User: The target is the septation regulator SpoVG from Heliobacterium.

Target sequence: MMVTNVKLKKFDAERKVKAVVSVTLDNAFVVHDIKVVESPKGLIVTMPSRKIRSGGYRDIAHPISQEAREMISKAVLDTFERAQIEGASTL

Starting nanobody, numbered sequentially along the chain: EVQLAESGGGLVEPGGSLRLSCAASGRTFSDLSMGWGRQAPGKQRELVATILTSGEELYVDSVKGRFTISRDNAKNTVYLQMNSLKPEDTAVYYCNARYIDSGGRRISSWGQGTQVTVSS

Computed backbone of the complex, before any changes:
């Protein structure tokens, strides 16, 4: 299973939610609302989720293997880095 | 843990050239996205060039056409060739290495920096 496209939907380097992306798998399946989020330990990639009755969140879709998790995270963060560099034209 | 050692900074006249080098150790080099950042006085440090594990090179607009990033995986080394240097390029230049850990986090390491000064 391979990431075959990442589409940047929103980009805001100044907010905690830095980006919102869509990821296409095997040219056949798309997952929307994947986010790049700032955390104390660095940037993390979060899956789309919904609020649940107990006050927490449940992922609508998520990777179930470490290989899939790393592949998705790498592809998303590479896309974020491209957008970040393309936006950083001022010195 | 990634250890980074920069070299190649110095004083150069406008229009001149410098080549920065950074040796990396502590992790498999081919798994690292490598980059160069710079910090001018009174400014935040920023990435100015990066080379991804795929070999894709990315640059900020202010250095496109003047700076070239490259990597030599056999020597565990990333380079920044800086041509047509301007006084505005004066900064401490930091080597940067990034990888994704098993938890999906981007881990970033920075070197100690090497001074580049462009003045007549």
């Amino acid at each position: 299973m391979m990431v075959t496209n990442v589409k940047l939907k929103k980009f805001d380097a100044e907010r905690k939610v830095k980006a919102v992306v869509s990821v296409t798998l095997d040219n056949a399946f798309v997952v929307h609302d994947i986010k790049v989020v700032e955390s104390p330990k660095g940037l993390i990639v979060t899956m789309p989720s919904r609020k649940i009755r107990s006050g927490g969140y449940r992922d609508i879709a998520h990777p179930i293997s470490q290989e899939a998790r790393e592949m998705i995270s790498k592809a998303v963060l590479d896309t974020f880095e491209r957008a970040q560099i393309e936006g950083a034209s001022t010195l | 843990e990634v250890q980074l050692a920069e070299s190649g900074g110095g004083l150069v006249e406008p229009g001149g050239s410098l080549r920065l080098s950074c040796a990396a150790s502590g992790r498999t080099f081919s798994d690292l996205s490598m980059g160069w950042g710079r910090q001018a006085p009174g400014k935040q440090r920023e990435l100015v060039a990066t080379i991804l594990t795929s070999g894709e090179e990315l640059y900020v607009d202010s250095v496109k056409g003047r700076f070239t990033i490259s990597r030599d995986n056999a020597k565990n080394t990333v380079y920044l060739q800086m041509n047509s240097l301007k006084p505005e390029d004066t900064a401490v230049y930091y080597c940067n290495a990034r990888y994704i850990d098993s938890g999906g986090r981007r881990i970033s390491s920075w070197g100690q920096g090497t001074q580049v000064t462009v003045s007549s």

Reply: Every structure and binding effect discussed here is computed, and none is measured.

User: I need a binder at least as good as the starting design. Does the T53P variant clear that bar?

Reply: No, it is predicted to fall short. Thr53, in the binder's CDR2, hydrogen-bonds to the target's Lys74. With proline, the complex cannot be modelled reliably. Proline lacks the hydroxyl and restricts the backbone, and either could be responsible.

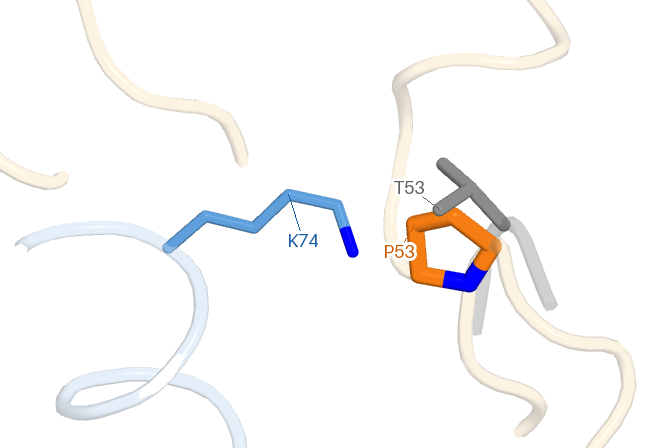
T53P near target Lys74, with the old side chain gray, the new one orange and target residues blue. Only one of the repeated predictions is pictured each time, with dashes for its possible hydrogen bonds; some don't hold up in repeat predictions, and the text doesn't count them.

User: Does L52I sacrifice binding strength?

Reply: Yes, predicted strength drops. Leu52 in CDR2 rests against the target's Asp78, and the isoleucine variant has no dependable placement. The two side chains are equally large, so branching closer to the backbone may be the problem.

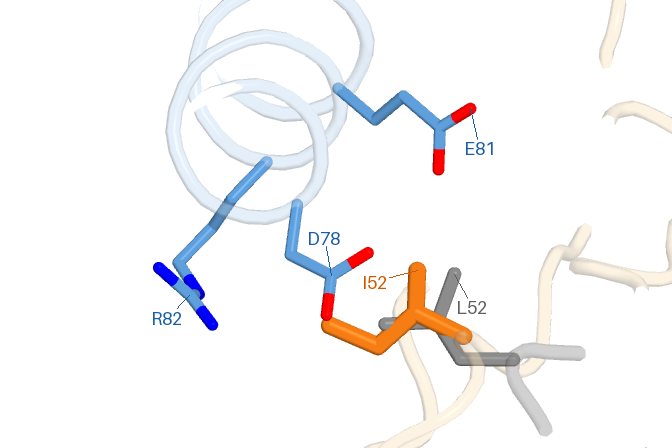
L52I with target Asp78, Glu81 and Arg82.

User: If the current lead acquires Y59R, which direction would binding move?

Reply: Probably nowhere; the prediction stays flat. Tyrosine and arginine at this CDR2 position both only graze the target's Ile85, which may explain the tolerance. The binder's Arg106 gains contact with target Leu77, but the lead is unchanged.

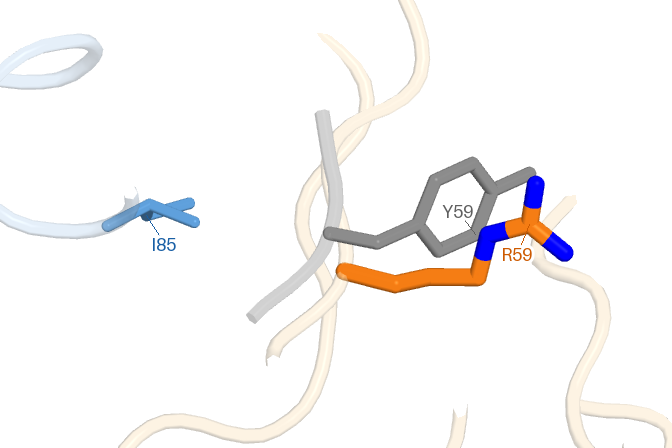
Y59R beside target Ile85.

User: Would the L52K + T53Q variant bind less well than the current lead?

Reply: Yes, it is predicted to bind less well. Leu52's contact with target Asp78 and Thr53's hydrogen bond to target Lys74 give way to an uncertain binding arrangement. Lysine could in principle pair with Asp78, but nothing shows that here, and neither replacement can be blamed alone.

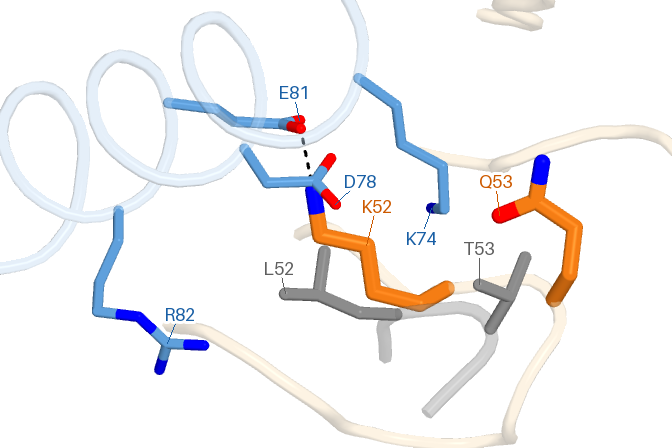
L52K + T53Q with target Lys74, Asp78, Glu81 and Arg82.

User: With R98E + R105L, is binding tightened or loosened?

Reply: Loosened, by the look of the prediction. In CDR3, Arg98 forms a salt bridge with target Glu81, while Arg105 lies against target Lys41 and Ile44. The variant gives no trustworthy structure. Glutamate facing Glu81 could be repulsive, though the two effects cannot be separated.

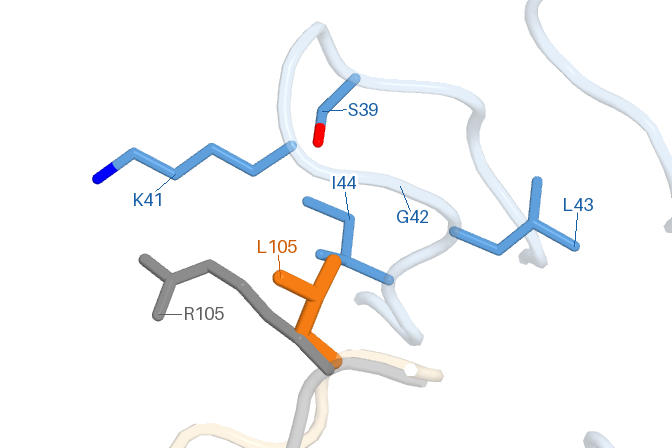
R105L with target Ser39, Lys41, Gly42, Leu43 and Ile44.

User: L58R: keep or toss, binding-wise?

Reply: Toss; modelled binding worsens. Leu58 in CDR2 sits against Arg82 and Ile85 on a target helix. With arginine, the binder's position becomes unclear. A plausible cause is that it trades a nonpolar contact for a positive charge beside Arg82.

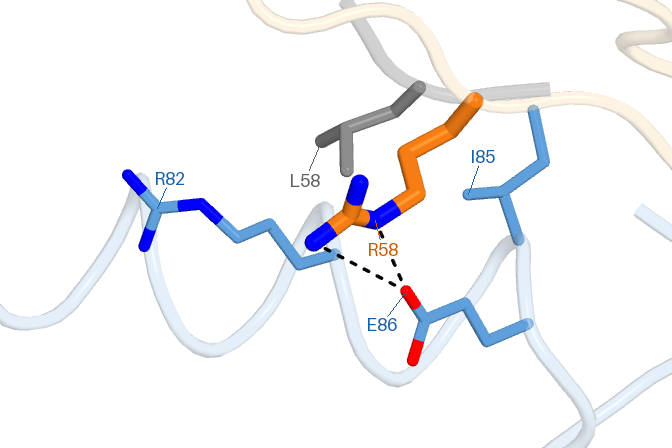
L58R with target Arg82, Ile85 and Glu86.

User: Does the R105Y variant at least match the current lead?

Reply: Yes, it is predicted to surpass it by a wide margin and becomes the current lead. Tyrosine touches the same target residues as arginine, Lys41 in a loop and Ile44 in a strand. Elsewhere, binder Asp101 gains a salt bridge with Lys41, and binder Arg106 reaches target Leu77. The ring probably suits Ile44 and the hydrocarbon stem of Lys41, while removing a positive charge from beside that lysine.

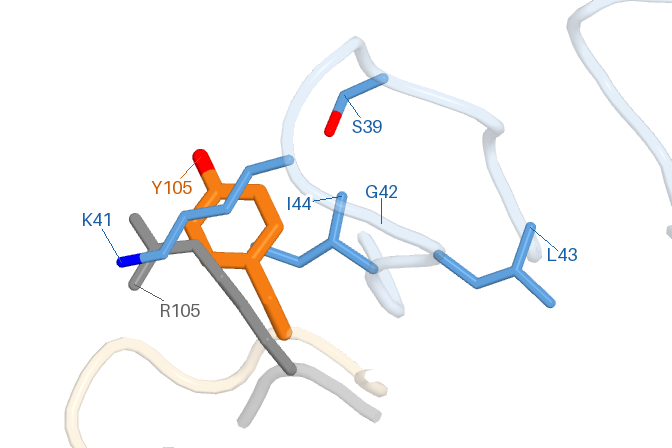
R105Y with target Ser39, Lys41, Gly42, Leu43 and Ile44.

User: Does Y105E cost any binding strength?

Reply: Yes, computed strength falls, so Tyr105 stays. Glutamate still touches the target's Lys41 and Ile44, and even adds a salt bridge to Lys41 and a hydrogen bond to target Ser39. This suggests that the ring's broad surface is worth more here than polar bonds, which must compete with water.

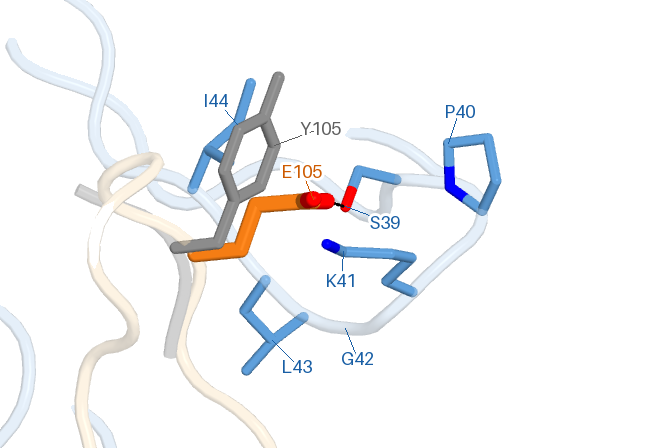
Y105E with target Ser39, Lys41 and Ile44 among the residues drawn.

User: Suppose the current lead takes on G104H. Which way does binding go?

Reply: Downward, the prediction says. Gly104 in CDR3 only brushes the target's Leu43 and Ile44. Histidine meets target Arg69, but binder Thr50 loses contact with target Ile85. The loop may need glycine's small size or flexibility.

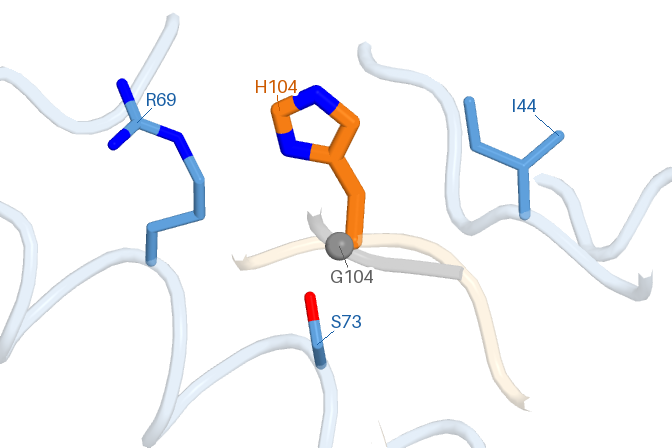
G104H with target Ile44, Arg69 and Ser73.

User: Would D101I + G103N bind less well than the current lead?

Reply: Yes, less well in the model. Ile101 has no lasting target contact, so Asp101's salt bridge with target Lys41 is gone. Asn103, like glycine, just skims target Ile44. Binder Tyr105 gains target Gly42, but binder Ile100 loses target Ser73 and Lys74, and binder Thr50 loses target Ile85. CDR3 may have shifted, though neither replacement is tested alone.

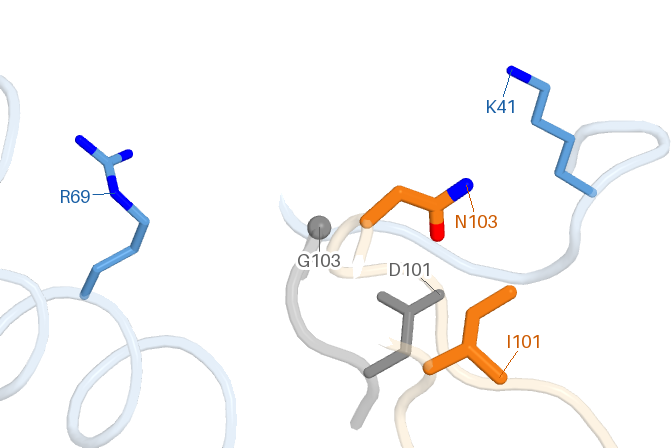
D101I + G103N with target Lys41 and Arg69.

User: Does L52Y + G104I tighten or loosen binding?

Reply: It is predicted to loosen it greatly. Leu52 leans on target Asp78, and Gly104 lies at the fringe of target Leu43 and Ile44. With both enlarged, no reliable complex emerges. Crowding is possible at either position, and each has already fared poorly with another side chain.

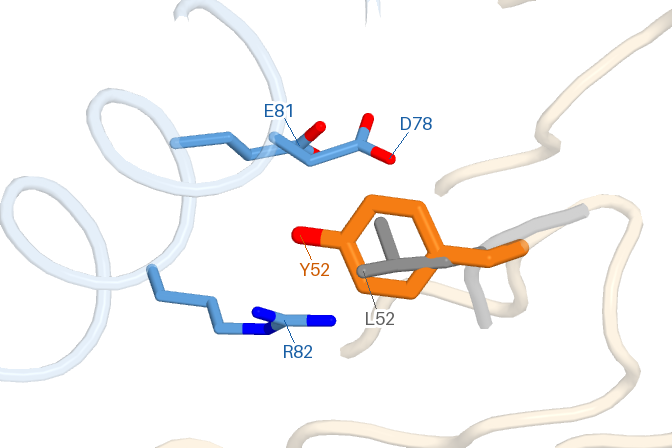
L52Y with target Asp78, Glu81 and Arg82.

User: Keep or toss T50Y?

Reply: Either, since predicted binding is about the same; the current lead keeps Thr50. Both side chains at this CDR2 position touch target Ile85. Binder Leu47 gains target Gln84 and binder Tyr105 gains target Gly42. There seems to be room for a ring, but no clear reward.

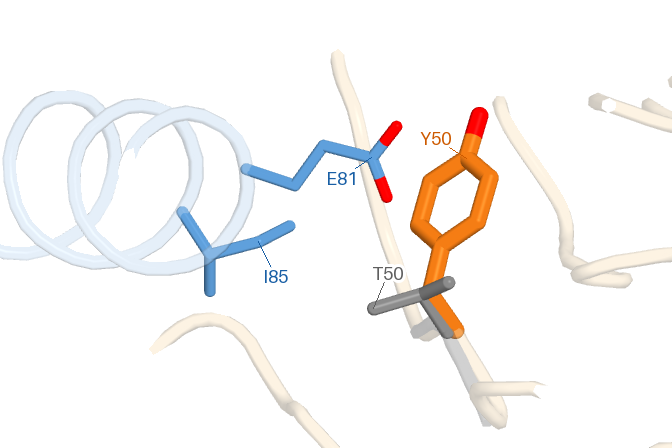
T50Y with target Glu81 and Ile85.

User: Is the G103E variant at least as good as the current lead?

Reply: Yes, it roughly matches it in the prediction, and the lead stands. Gly103 in CDR3 hardly reaches target Ile44, whereas glutamate forms a salt bridge with target Lys41. Binder Asp101 already pairs with that lysine, so another acid may add little.

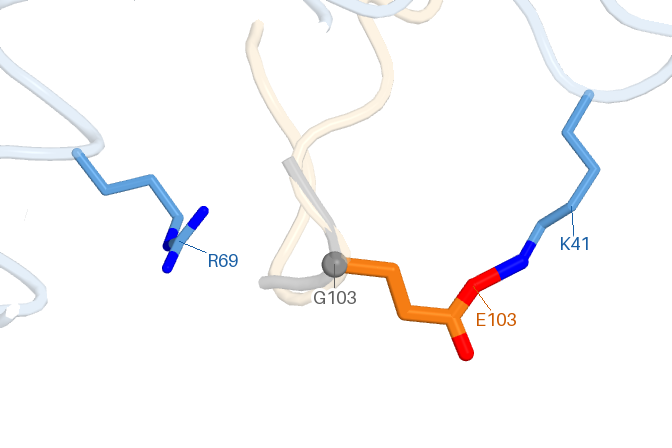
G103E with target Lys41 and Arg69.

User: Does I100L give up binding strength?

Reply: No, predicted strength improves, making this the current lead. Both side chains at this CDR3 position nestle against Ser73, Lys74 and Leu77 on the target helix, and binder Thr50 actually loses target Ile85. The contacts do not explain the gain; leucine's shape may simply fit better.

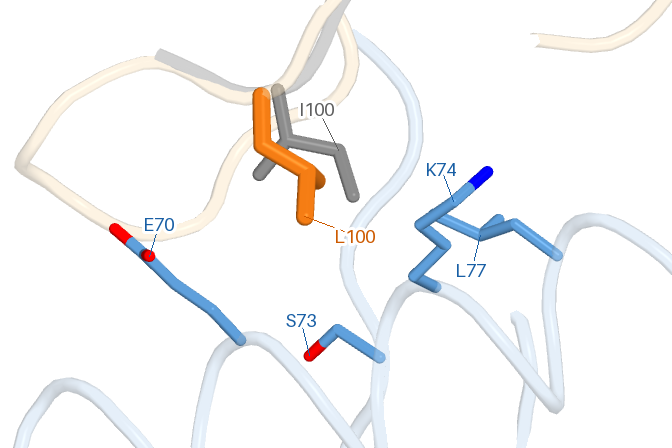
I100L with target Glu70, Ser73, Lys74 and Leu77.

User: Where would binding move if the current lead acquired R106Q?

Reply: Probably nowhere, as modelled, so Arg106 stays. Glutamine keeps this CDR3 position's backbone-to-backbone hydrogen bond with target Leu43 and its contact with target Leu77. It loses the packing against Leu43 and the salt bridge to target Glu81. Binder Arg98 also packs less against Glu81, while binder Thr50 touches and hydrogen-bonds to it and regains target Ile85. Those gains may offset the losses.

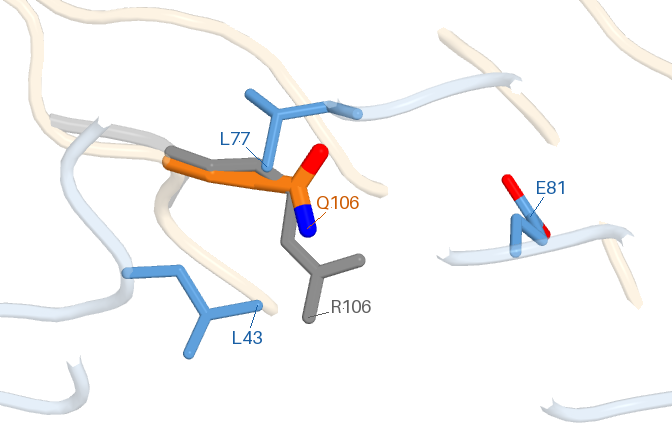
R106Q with target Leu43, Leu77 and Glu81.

User: Would the L100Y variant bind less well than the current lead?

Reply: Yes, far less well by computation. Of leucine's target partners, Ser73, Lys74 and Leu77, tyrosine keeps only Leu77. Binder Asp61, in the framework, also loses a backbone hydrogen bond with target Ser89. The ring is probably too bulky here and may displace the binder.

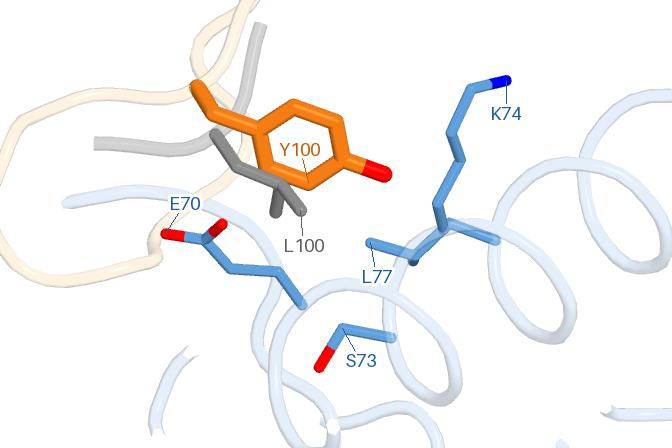
L100Y with target Glu70, Ser73, Lys74 and Leu77.

User: With S33T + R98K, is binding tighter or looser?

Reply: Tighter in the prediction, and both replacements enter the current lead. Position 33 in CDR1 makes no steady contact before or after. Lys98 preserves arginine's packing and salt bridge with target Glu81. Binder Thr50 now touches and hydrogen-bonds to Glu81, and binder Leu47 meets target Gln84. The fit around Glu81 may be better, but neither replacement can take the credit alone.

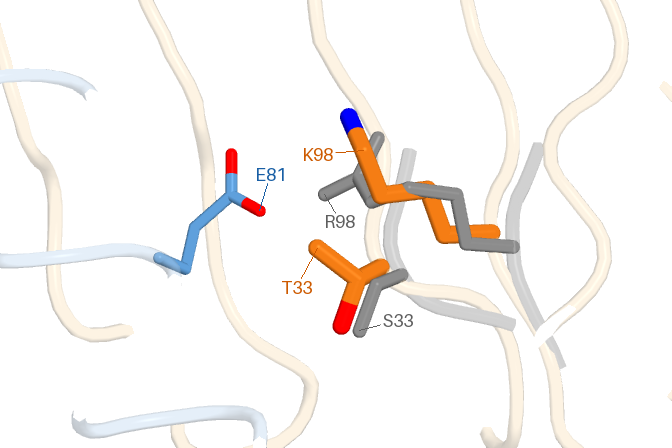
S33T + R98K with target Glu81.

User: E56K + L58V: keep or toss?

Reply: Toss; predicted binding worsens sharply. In CDR2, Glu56's salt bridge with target Arg82 becomes a close pairing of positive charges. Val58 retains target Arg82 and Ile85 but loses leucine's contact with target Glu81. Binder Leu47 also leaves target Gln84, and hydrogen bonds from binder Thr53 to target Lys74 and binder Asp61 to target Ser89 disappear. Repulsion and the shorter side chain could both contribute.

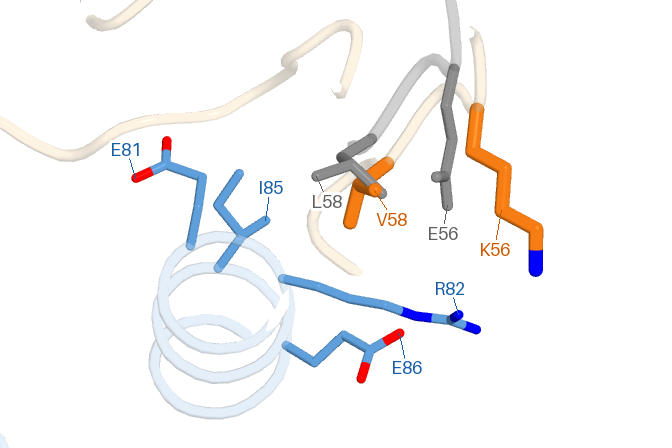
E56K + L58V with target Glu81, Arg82, Ile85 and Glu86.

User: Which design is best overall?

Reply: The one carrying S33T + R98K + I100L + R105Y. It is predicted to bind far better than the start, with a confidently modelled interface.

Its sequence: EVQLAESGGGLVEPGGSLRLSCAASGRTFSDLTMGWGRQAPGKQRELVATILTSGEELYVDSVKGRFTISRDNAKNTVYLQMNSLKPEDTAVYYCNAKYLDSGGYRISSWGQGTQVTVSS

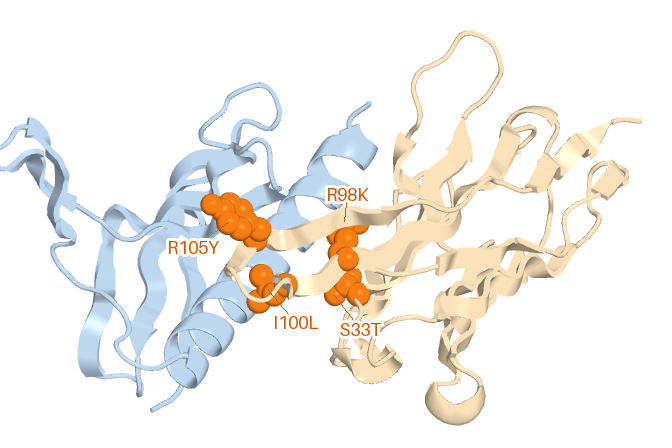
The whole final complex, with the target pale blue, the binder pale orange and side chains that differ from the start as orange spheres.

User: What does this target want from a binder?

Reply: The predictions favor covering two areas: the helical face from Ser73 to Ile85, and the loop and strand from Lys41 to Ile44.

Along the helix, they favor leucine at binder position 100 against target Ser73 and Leu77, at 52 against target Asp78 and Glu81, and at 58 against target Glu81, Arg82 and Ile85. The best design also pairs Lys98 with target Glu81 and Glu56 with target Arg82, while Thr50 and Thr53 hydrogen-bond to target Glu81 and Lys74.

At the loop and strand, they favor tyrosine over either charged side chain tried at binder position 105, lying against target Lys41 and Ile44. Binder position 106 holds target Leu43 through its backbone and accepts arginine or glutamine. Binder positions 50, 59 and 103 also tolerate the single replacements tried.

They argue against a large ring at binder position 100, histidine at 104, proline at 53 and isoleucine at 52. Charges that match target Arg82 or Glu81 look unfavorable too, though most of that evidence comes from paired replacements. An added salt bridge is not enough by itself to improve predicted binding.